User: A tryptophan on a loop marks the site on my target, a DUF3303 domain-containing protein. The minibinder meets the site with two helices.

Target: MPKFYVTWQLNPQWTPATPEERVKLWLSLLEMVKPDIKAGKAKDWGCVPGEACGYTIREDASEVELFTALLRWMPYVNFQVKPILTVEQTEESIKKAVAAAQAK

Starting binder: SNRVSEKEFYEEMARLYSIGRALIEEAARRGDMKKLASLEKNLPEAAKAWAKPLKIFFGPDADTEEFLKFLENN

Predicted complex (target, then binder):
């Protein structure tokens, strides 16, 4: 199943006006992360202490399916999504590229 | 009290919902039944999740059913 490196940042344009409202929003957003970790959809998740940003390693069938799974957090959270390879997949990709170049 | 008006909130969530519906329509057009099933699960879950912040922004009396109906009609 494809893996994705996802970075996230809180969107200041969609942040509530008061600290109390912000805490309520942030906790509600965080509660939606926990089931995804338990289900194995989020393989790792991290928040940078003192900053409004972090990362997650996600598995999904495609970028489109991942985007729709991330809608729950939008527009409160901005995401950047990059497909990633394992070490084994990276090795195989390099070997295929070398073989293709040599066959010419 | 907020930087986001209720109109802006409704409009942005309707925009996101519309993007989700367009992706569902494309999956259906292509006959990609696994992708279609995934998108049809995810989009209603997103709509429900947006209803919770509605009350955070606009108070406990904000009308969740009116909001969800607005999404379906726009």
């Amino acid at each position: 199943m494809p893996k994705f490196y996802v970075t996230w940042q809180l969107n200041p344009q969609w942040t509530p006006a008061t600290p109390e409202e912000r805490v309520k929003l942030w906790l509600s957003l965080l509660e939606m992360v926990k089931p995804d970790i338990k289900a194995g959809k989020a393989k790792d998740w991290g928040c940078v202490p003192g900053e409004a940003c972090g990362y997650t390693i996600r598995e999904d069938a495609s970028e489109v399916e991942l985007f729709t799974a991330l809608l729950r957090w939008m527009p409160y959270v901005n995401f950047q999504v990059k497909p990633i390879l394992t070490v084994e997949q990276t090795e195989e990709s390099i070997k295929k590229a070398v073989a293709a170049a040599q066959a010419k | 009290s907020n930087r986001v008006s209720e109109k802006e909130f409704y409009e942005e969530m309707a925009r996101l919902y519309s993007i989700g519906r367009a992706l569902i329509e494309e999956a259906a057009r292509r006959g990609d039944m696994k992708k279609l099933a995934s998108l049809e699960k995810n989009l209603p879950e997103a709509a429900k999740a947006w209803a919770k912040p509605l009350k955070i922004f606009f108070g406990p009396d904000a009308d969740t059913e009116e909001f969800l109906k607005f999404l379906e009609n726009n």

How are its edits judged?

Reply: Each round compares a variant with the template, the best design so far. All structures and effects on binding are computed predictions, not measurements.

User: Label Ser38Ala as a gain, a loss or neutral for binding.

Reply: A predicted gain, so it enters the template. On the binder's second helix, Ser38 hydrogen-bonds to target Glu65. Alanine gives up that bond but keeps the packing, and its preference for helices may explain the benefit.

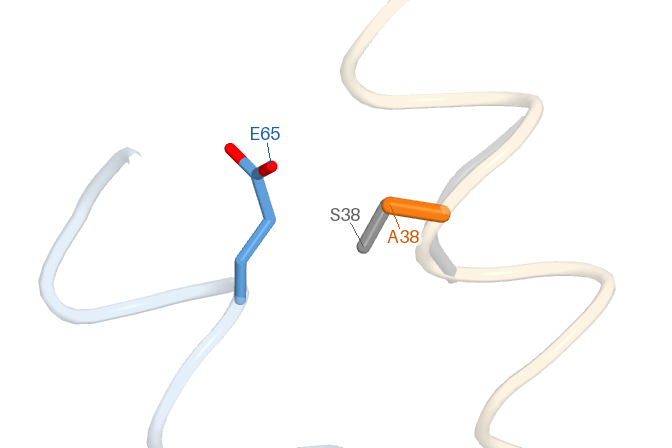
Ser38Ala beside target Glu65, with the old side chain gray, the new one orange and target residues blue. In every panel, a dashed line is a polar contact in that particular model; the text counts only contacts that most of the models share.

User: Does Leu39Gln bind less well than the template?

Reply: Yes, far less well in the prediction. Leu39, on the second helix, rests against target Val64, Glu65 and Thr68. With glutamine no reliable complex emerges, suggesting that this spot needs a nonpolar side chain.

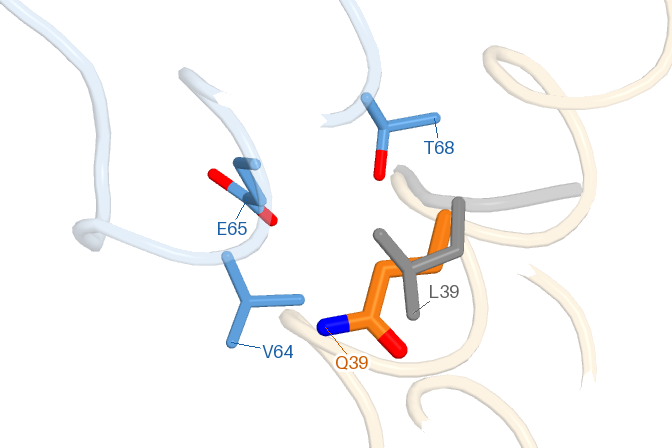
Leu39Gln with target Val64, Glu65 and Thr68.

User: Estimate whether Phe9Val improves, impairs or maintains binding.

Reply: It likely impairs it severely. Phe9, on the first helix, lies against the target's loop tryptophan, Trp14. The valine variant cannot be placed with confidence, perhaps because a short, branched side chain cannot replace a broad ring.

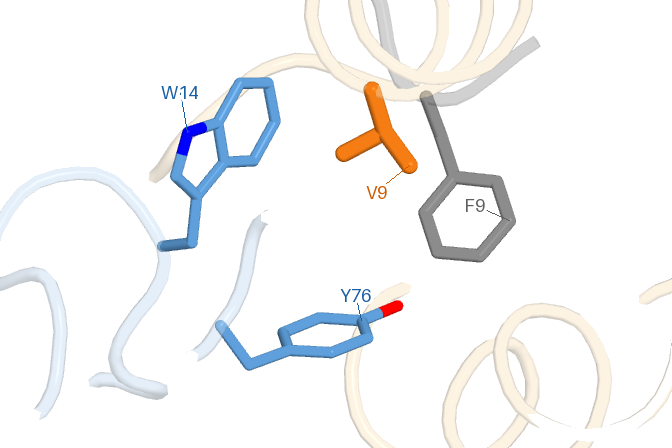
Phe9Val with target Trp14 and Tyr76.

User: Would Asn42His be a gain or a loss?

Reply: A large predicted loss. From the second helix, Asn42 hydrogen-bonds to the target's Glu65 backbone and Thr68, and touches its Ala69. Histidine leaves the binding arrangement uncertain, possibly because its rigid ring fits poorly here.

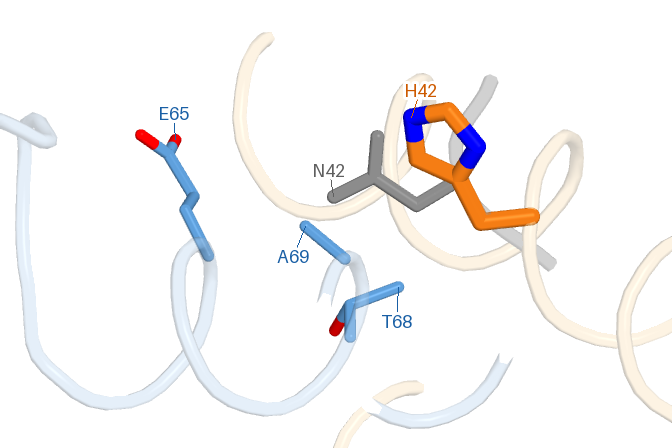
Asn42His with target Glu65, Thr68 and Ala69.

User: Does Leu16His make this a weaker binder?

Reply: Yes, it is predicted to be much weaker. Leu16, on the first helix, meets target Leu71 and Met74. Histidine yields no dependable pose, and a polar ring probably suits that greasy patch badly.

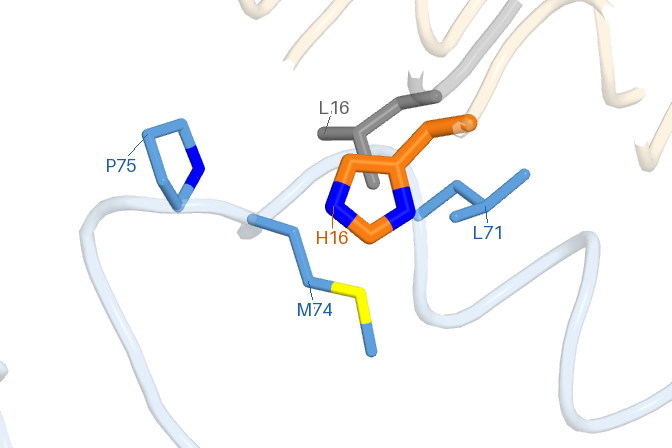
Leu16His with target Leu71, Met74 and Pro75.

User: How would you label Asn42Leu: gain, loss or neutral?

Reply: Neutral, as modelled, so Asn42 stays. Leucine lacks the hydrogen bonds but fits against target Glu65, Thr68 and Ala69, while binder Phe9 loses contact with target Trp14. Nonpolar packing may make up for the missing bonds.

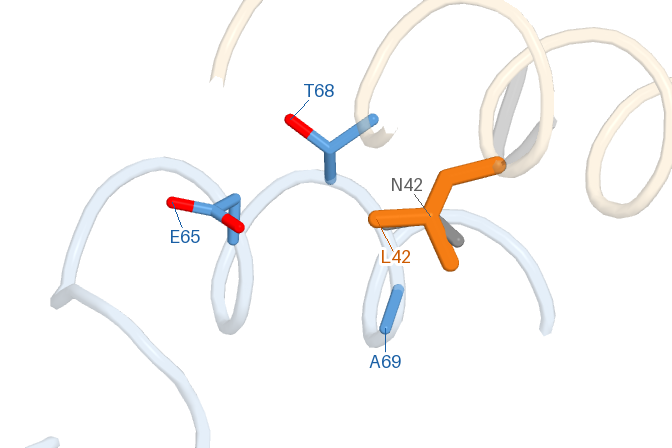
Asn42Leu with target Glu65, Thr68 and Ala69.

User: Does Asn42Asp bind less well than the template?

Reply: Yes, predicted binding falls sharply, and no trustworthy pose remains. Aspartate is about the size of asparagine, but it cannot donate hydrogen bonds and brings a negative charge near target Glu65. Since leucine manages without those bonds, charge is the likelier problem.

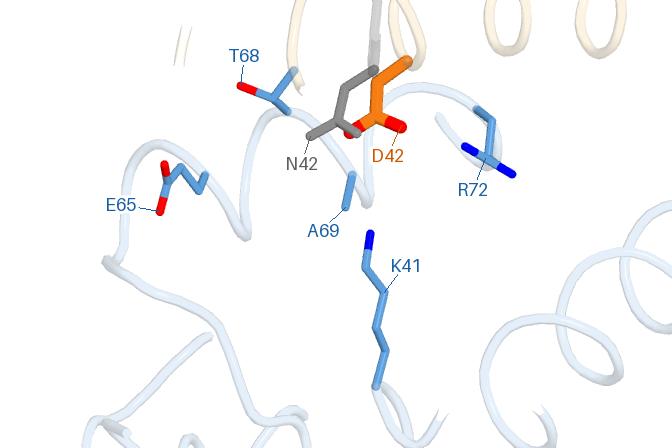
Asn42Asp with target Lys41, Glu65, Thr68, Ala69 and Arg72.

User: Do you expect Lys35Tyr to improve, impair or maintain binding?

Reply: I expect it to impair binding greatly. Lys35, early in the second helix, lies against target Glu65. Tyrosine leaves the binder's placement unresolved, perhaps because that acidic neighbor favors a flexible, positive side chain.

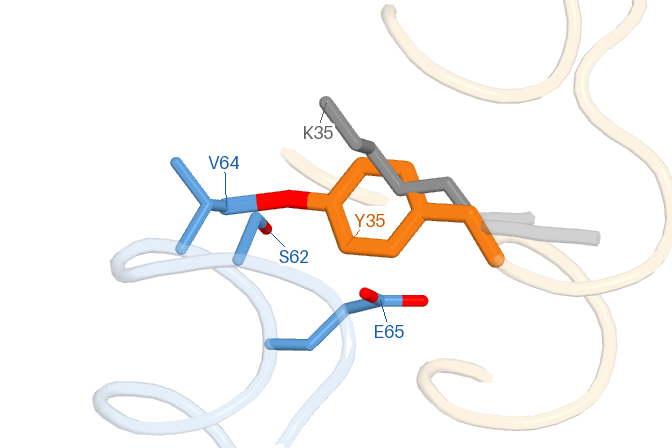
Lys35Tyr with target Ser62, Val64 and Glu65.

User: Would Phe57Glu be a gain or a loss?

Reply: A heavy computed loss. Phe57, late in the second helix, nestles against target Pro16 and Tyr76. Glutamate gives no convincing complex, plausibly because it puts a charge where rings pack together.

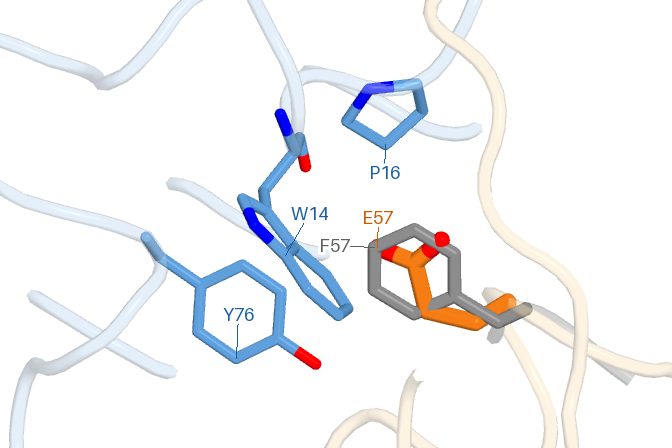
Phe57Glu with target Trp14, Pro16 and Tyr76.

User: Does Leu23Phe weaken the binder?

Reply: Yes, by a wide predicted margin. Leu23, on the first helix, touches target Val64 and Phe67. Phenylalanine keeps both and also reaches target Thr68, so the contacts don't explain the drop, though crowding is possible.

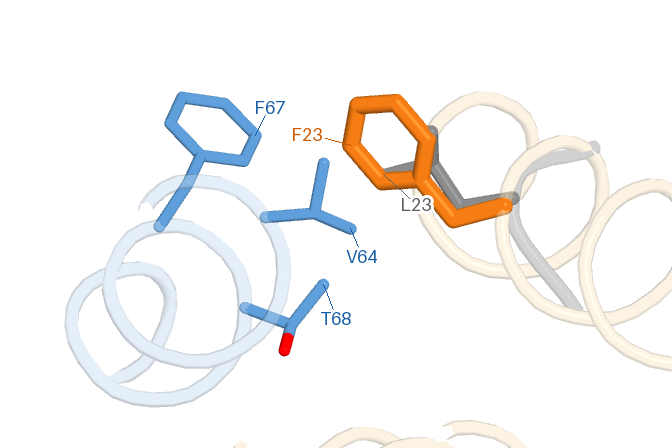
Leu23Phe with target Val64, Phe67 and Thr68.

User: Is Pro44Ala a gain, a loss or neutral?

Reply: A modelled gain, and it joins Ser38Ala in the template. Neither residue at this position steadily touches the target. Elsewhere, binder Pro53 loses contact with target Leu25 and Tyr76, and binder Ile56 with target Leu25. The benefit may instead come from the fold, since proline interrupts backbone hydrogen bonding and alanine could steady the second helix.

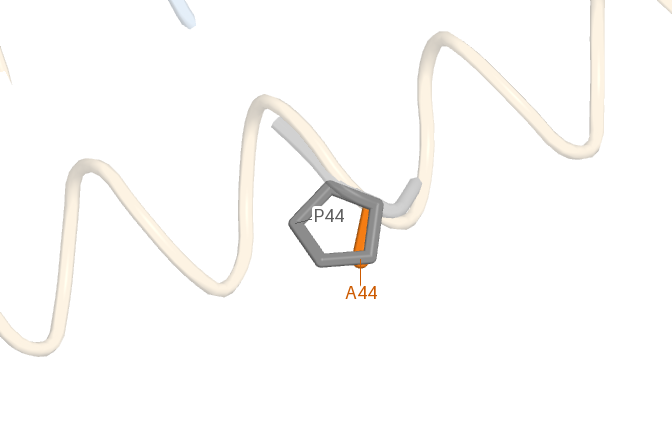
Pro44Ala, with no target residue near enough to draw.

User: Does Met13His bind less well than the template?

Reply: No, it is predicted to bind better, and it is carried forward. Met13, on the first helix, sits against target Pro75 and Tyr76. Histidine keeps these contacts, adds target Trp14 and hydrogen-bonds to Tyr76, so a ring with a polar edge seems to suit these loops.

Other contacts shift too. Binder Leu16, Trp50 and Pro53 pick up target Pro75, Arg72 and Leu25 respectively, while binder Ala49 lets go of target Met32 and Arg72.

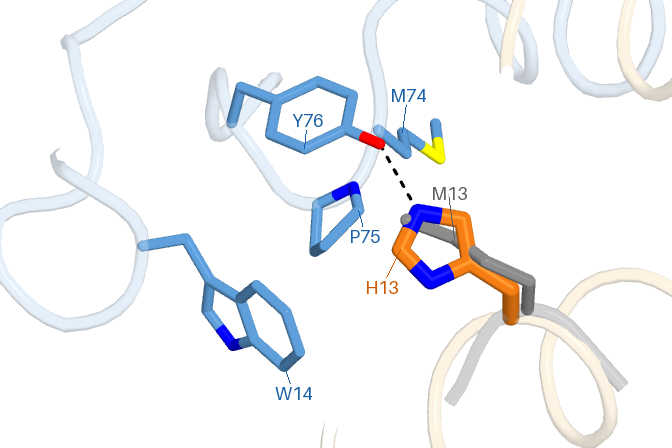
Met13His with target Trp14, Met74, Pro75 and Tyr76.

User: Estimate whether Ser1Asn improves, impairs or maintains binding.

Reply: It likely maintains it, and the template stands. At the tip of the binder's opening loop, either residue only grazes target Ala17, probably too lightly to matter.

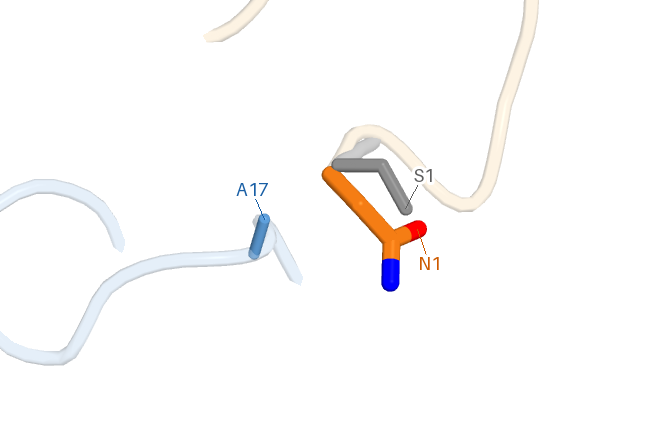
Ser1Asn with target Ala17.

User: Would Lys41Asp be a gain or a loss?

Reply: Neither, by prediction, so it is not kept. Binder Lys41, on the second helix, sits near the target's own Lys41. Aspartate removes that pairing of like charges but makes no steady contact itself. Binder Phe9 gains target Tyr76, while binder Glu45 loses a salt bridge to target Arg72, so the effects may cancel.

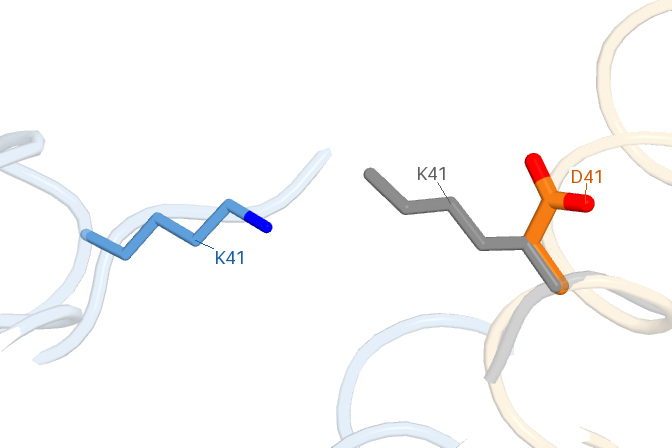
Binder Lys41Asp with target Lys41.

User: Does Ser1Ile make this a weaker binder?

Reply: No, computed binding is about the same, and serine stays. Isoleucine brushes target Pro12 instead of Ala17, and binder Trp50 loses contact with target Arg72. This end of the chain again seems to contribute little.

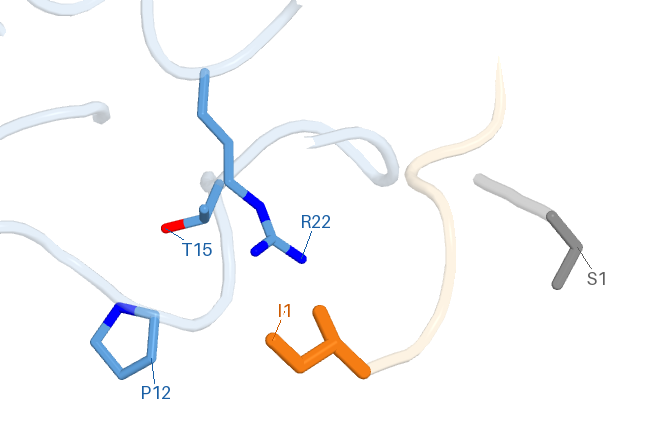
Ser1Ile, with the old binder laid onto the new pose, beside target Pro12, Thr15 and Arg22.

User: Label Lys35Arg as a gain, a loss or neutral.

Reply: Neutral in the prediction, so lysine remains. Arginine keeps the packing against target Glu65, forms a salt bridge with it, touches target Val64 and hydrogen-bonds to target Ser62. Binder Ala38, however, loses its contact with Glu65. Either long, positive side chain appears to serve.

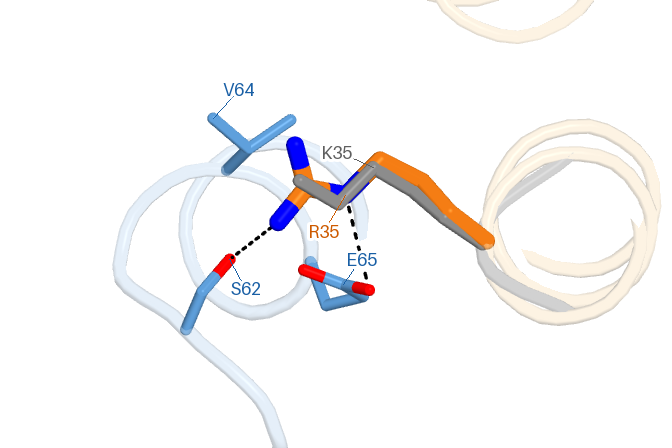
Lys35Arg with target Ser62, Val64 and Glu65.

User: Does Phe9Trp bind less well than the template?

Reply: No, about as well in the model, and the template is unchanged. Tryptophan still lies against target Trp14 and adds a hydrogen bond to target Tyr76, while binder Trp50 loses target Arg72. Set beside the valine result, this suggests that a broad aromatic face is what matters.

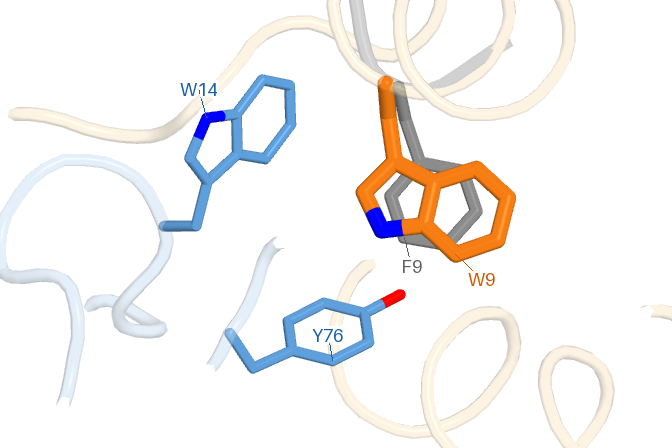
Phe9Trp with target Trp14 and Tyr76.

User: Which design ranks best overall?

Reply: Ser38Ala+Pro44Ala+Met13His, which has a confidently modelled interface and is predicted to bind far better than the start.

Its sequence: SNRVSEKEFYEEHARLYSIGRALIEEAARRGDMKKLAALEKNLAEAAKAWAKPLKIFFGPDADTEEFLKFLENN

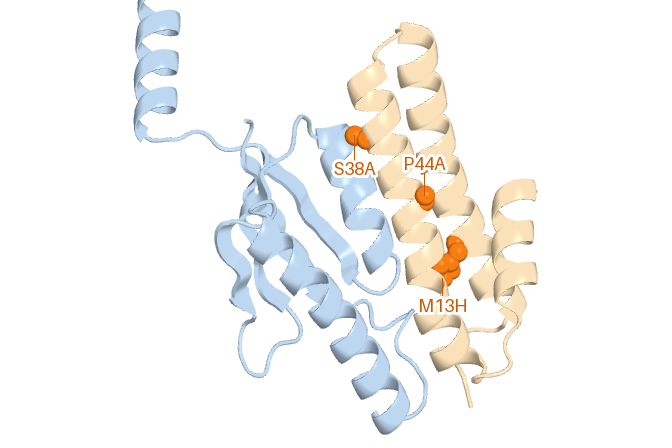
The final complex, with the target pale blue, the binder pale orange and side chains that differ from the start as orange spheres.

User: What does this target want from a binder?

Reply: The predictions favor rings against the target's loops around Trp14, Pro16 and Tyr76: phenylalanine or tryptophan at binder position 9, histidine at 13 and phenylalanine at 57. Along the target's stretch from Val64 to Met74, they favor leucine at binder positions 16, 23 and 39. Binder Trp50 hydrogen-bonds to the target's backbone there, though no edit tests it.

Near target Glu65, the preferred binder residues are lysine or arginine at 35, alanine at 38 and asparagine or leucine at 42. Alanine also outranks proline at 44, probably by supporting the helix.

The predictions argue against polar or charged replacements at binder positions 16, 39 and 57, a small side chain at 9, rings at 23, 35 and 42, and a negative charge at 42.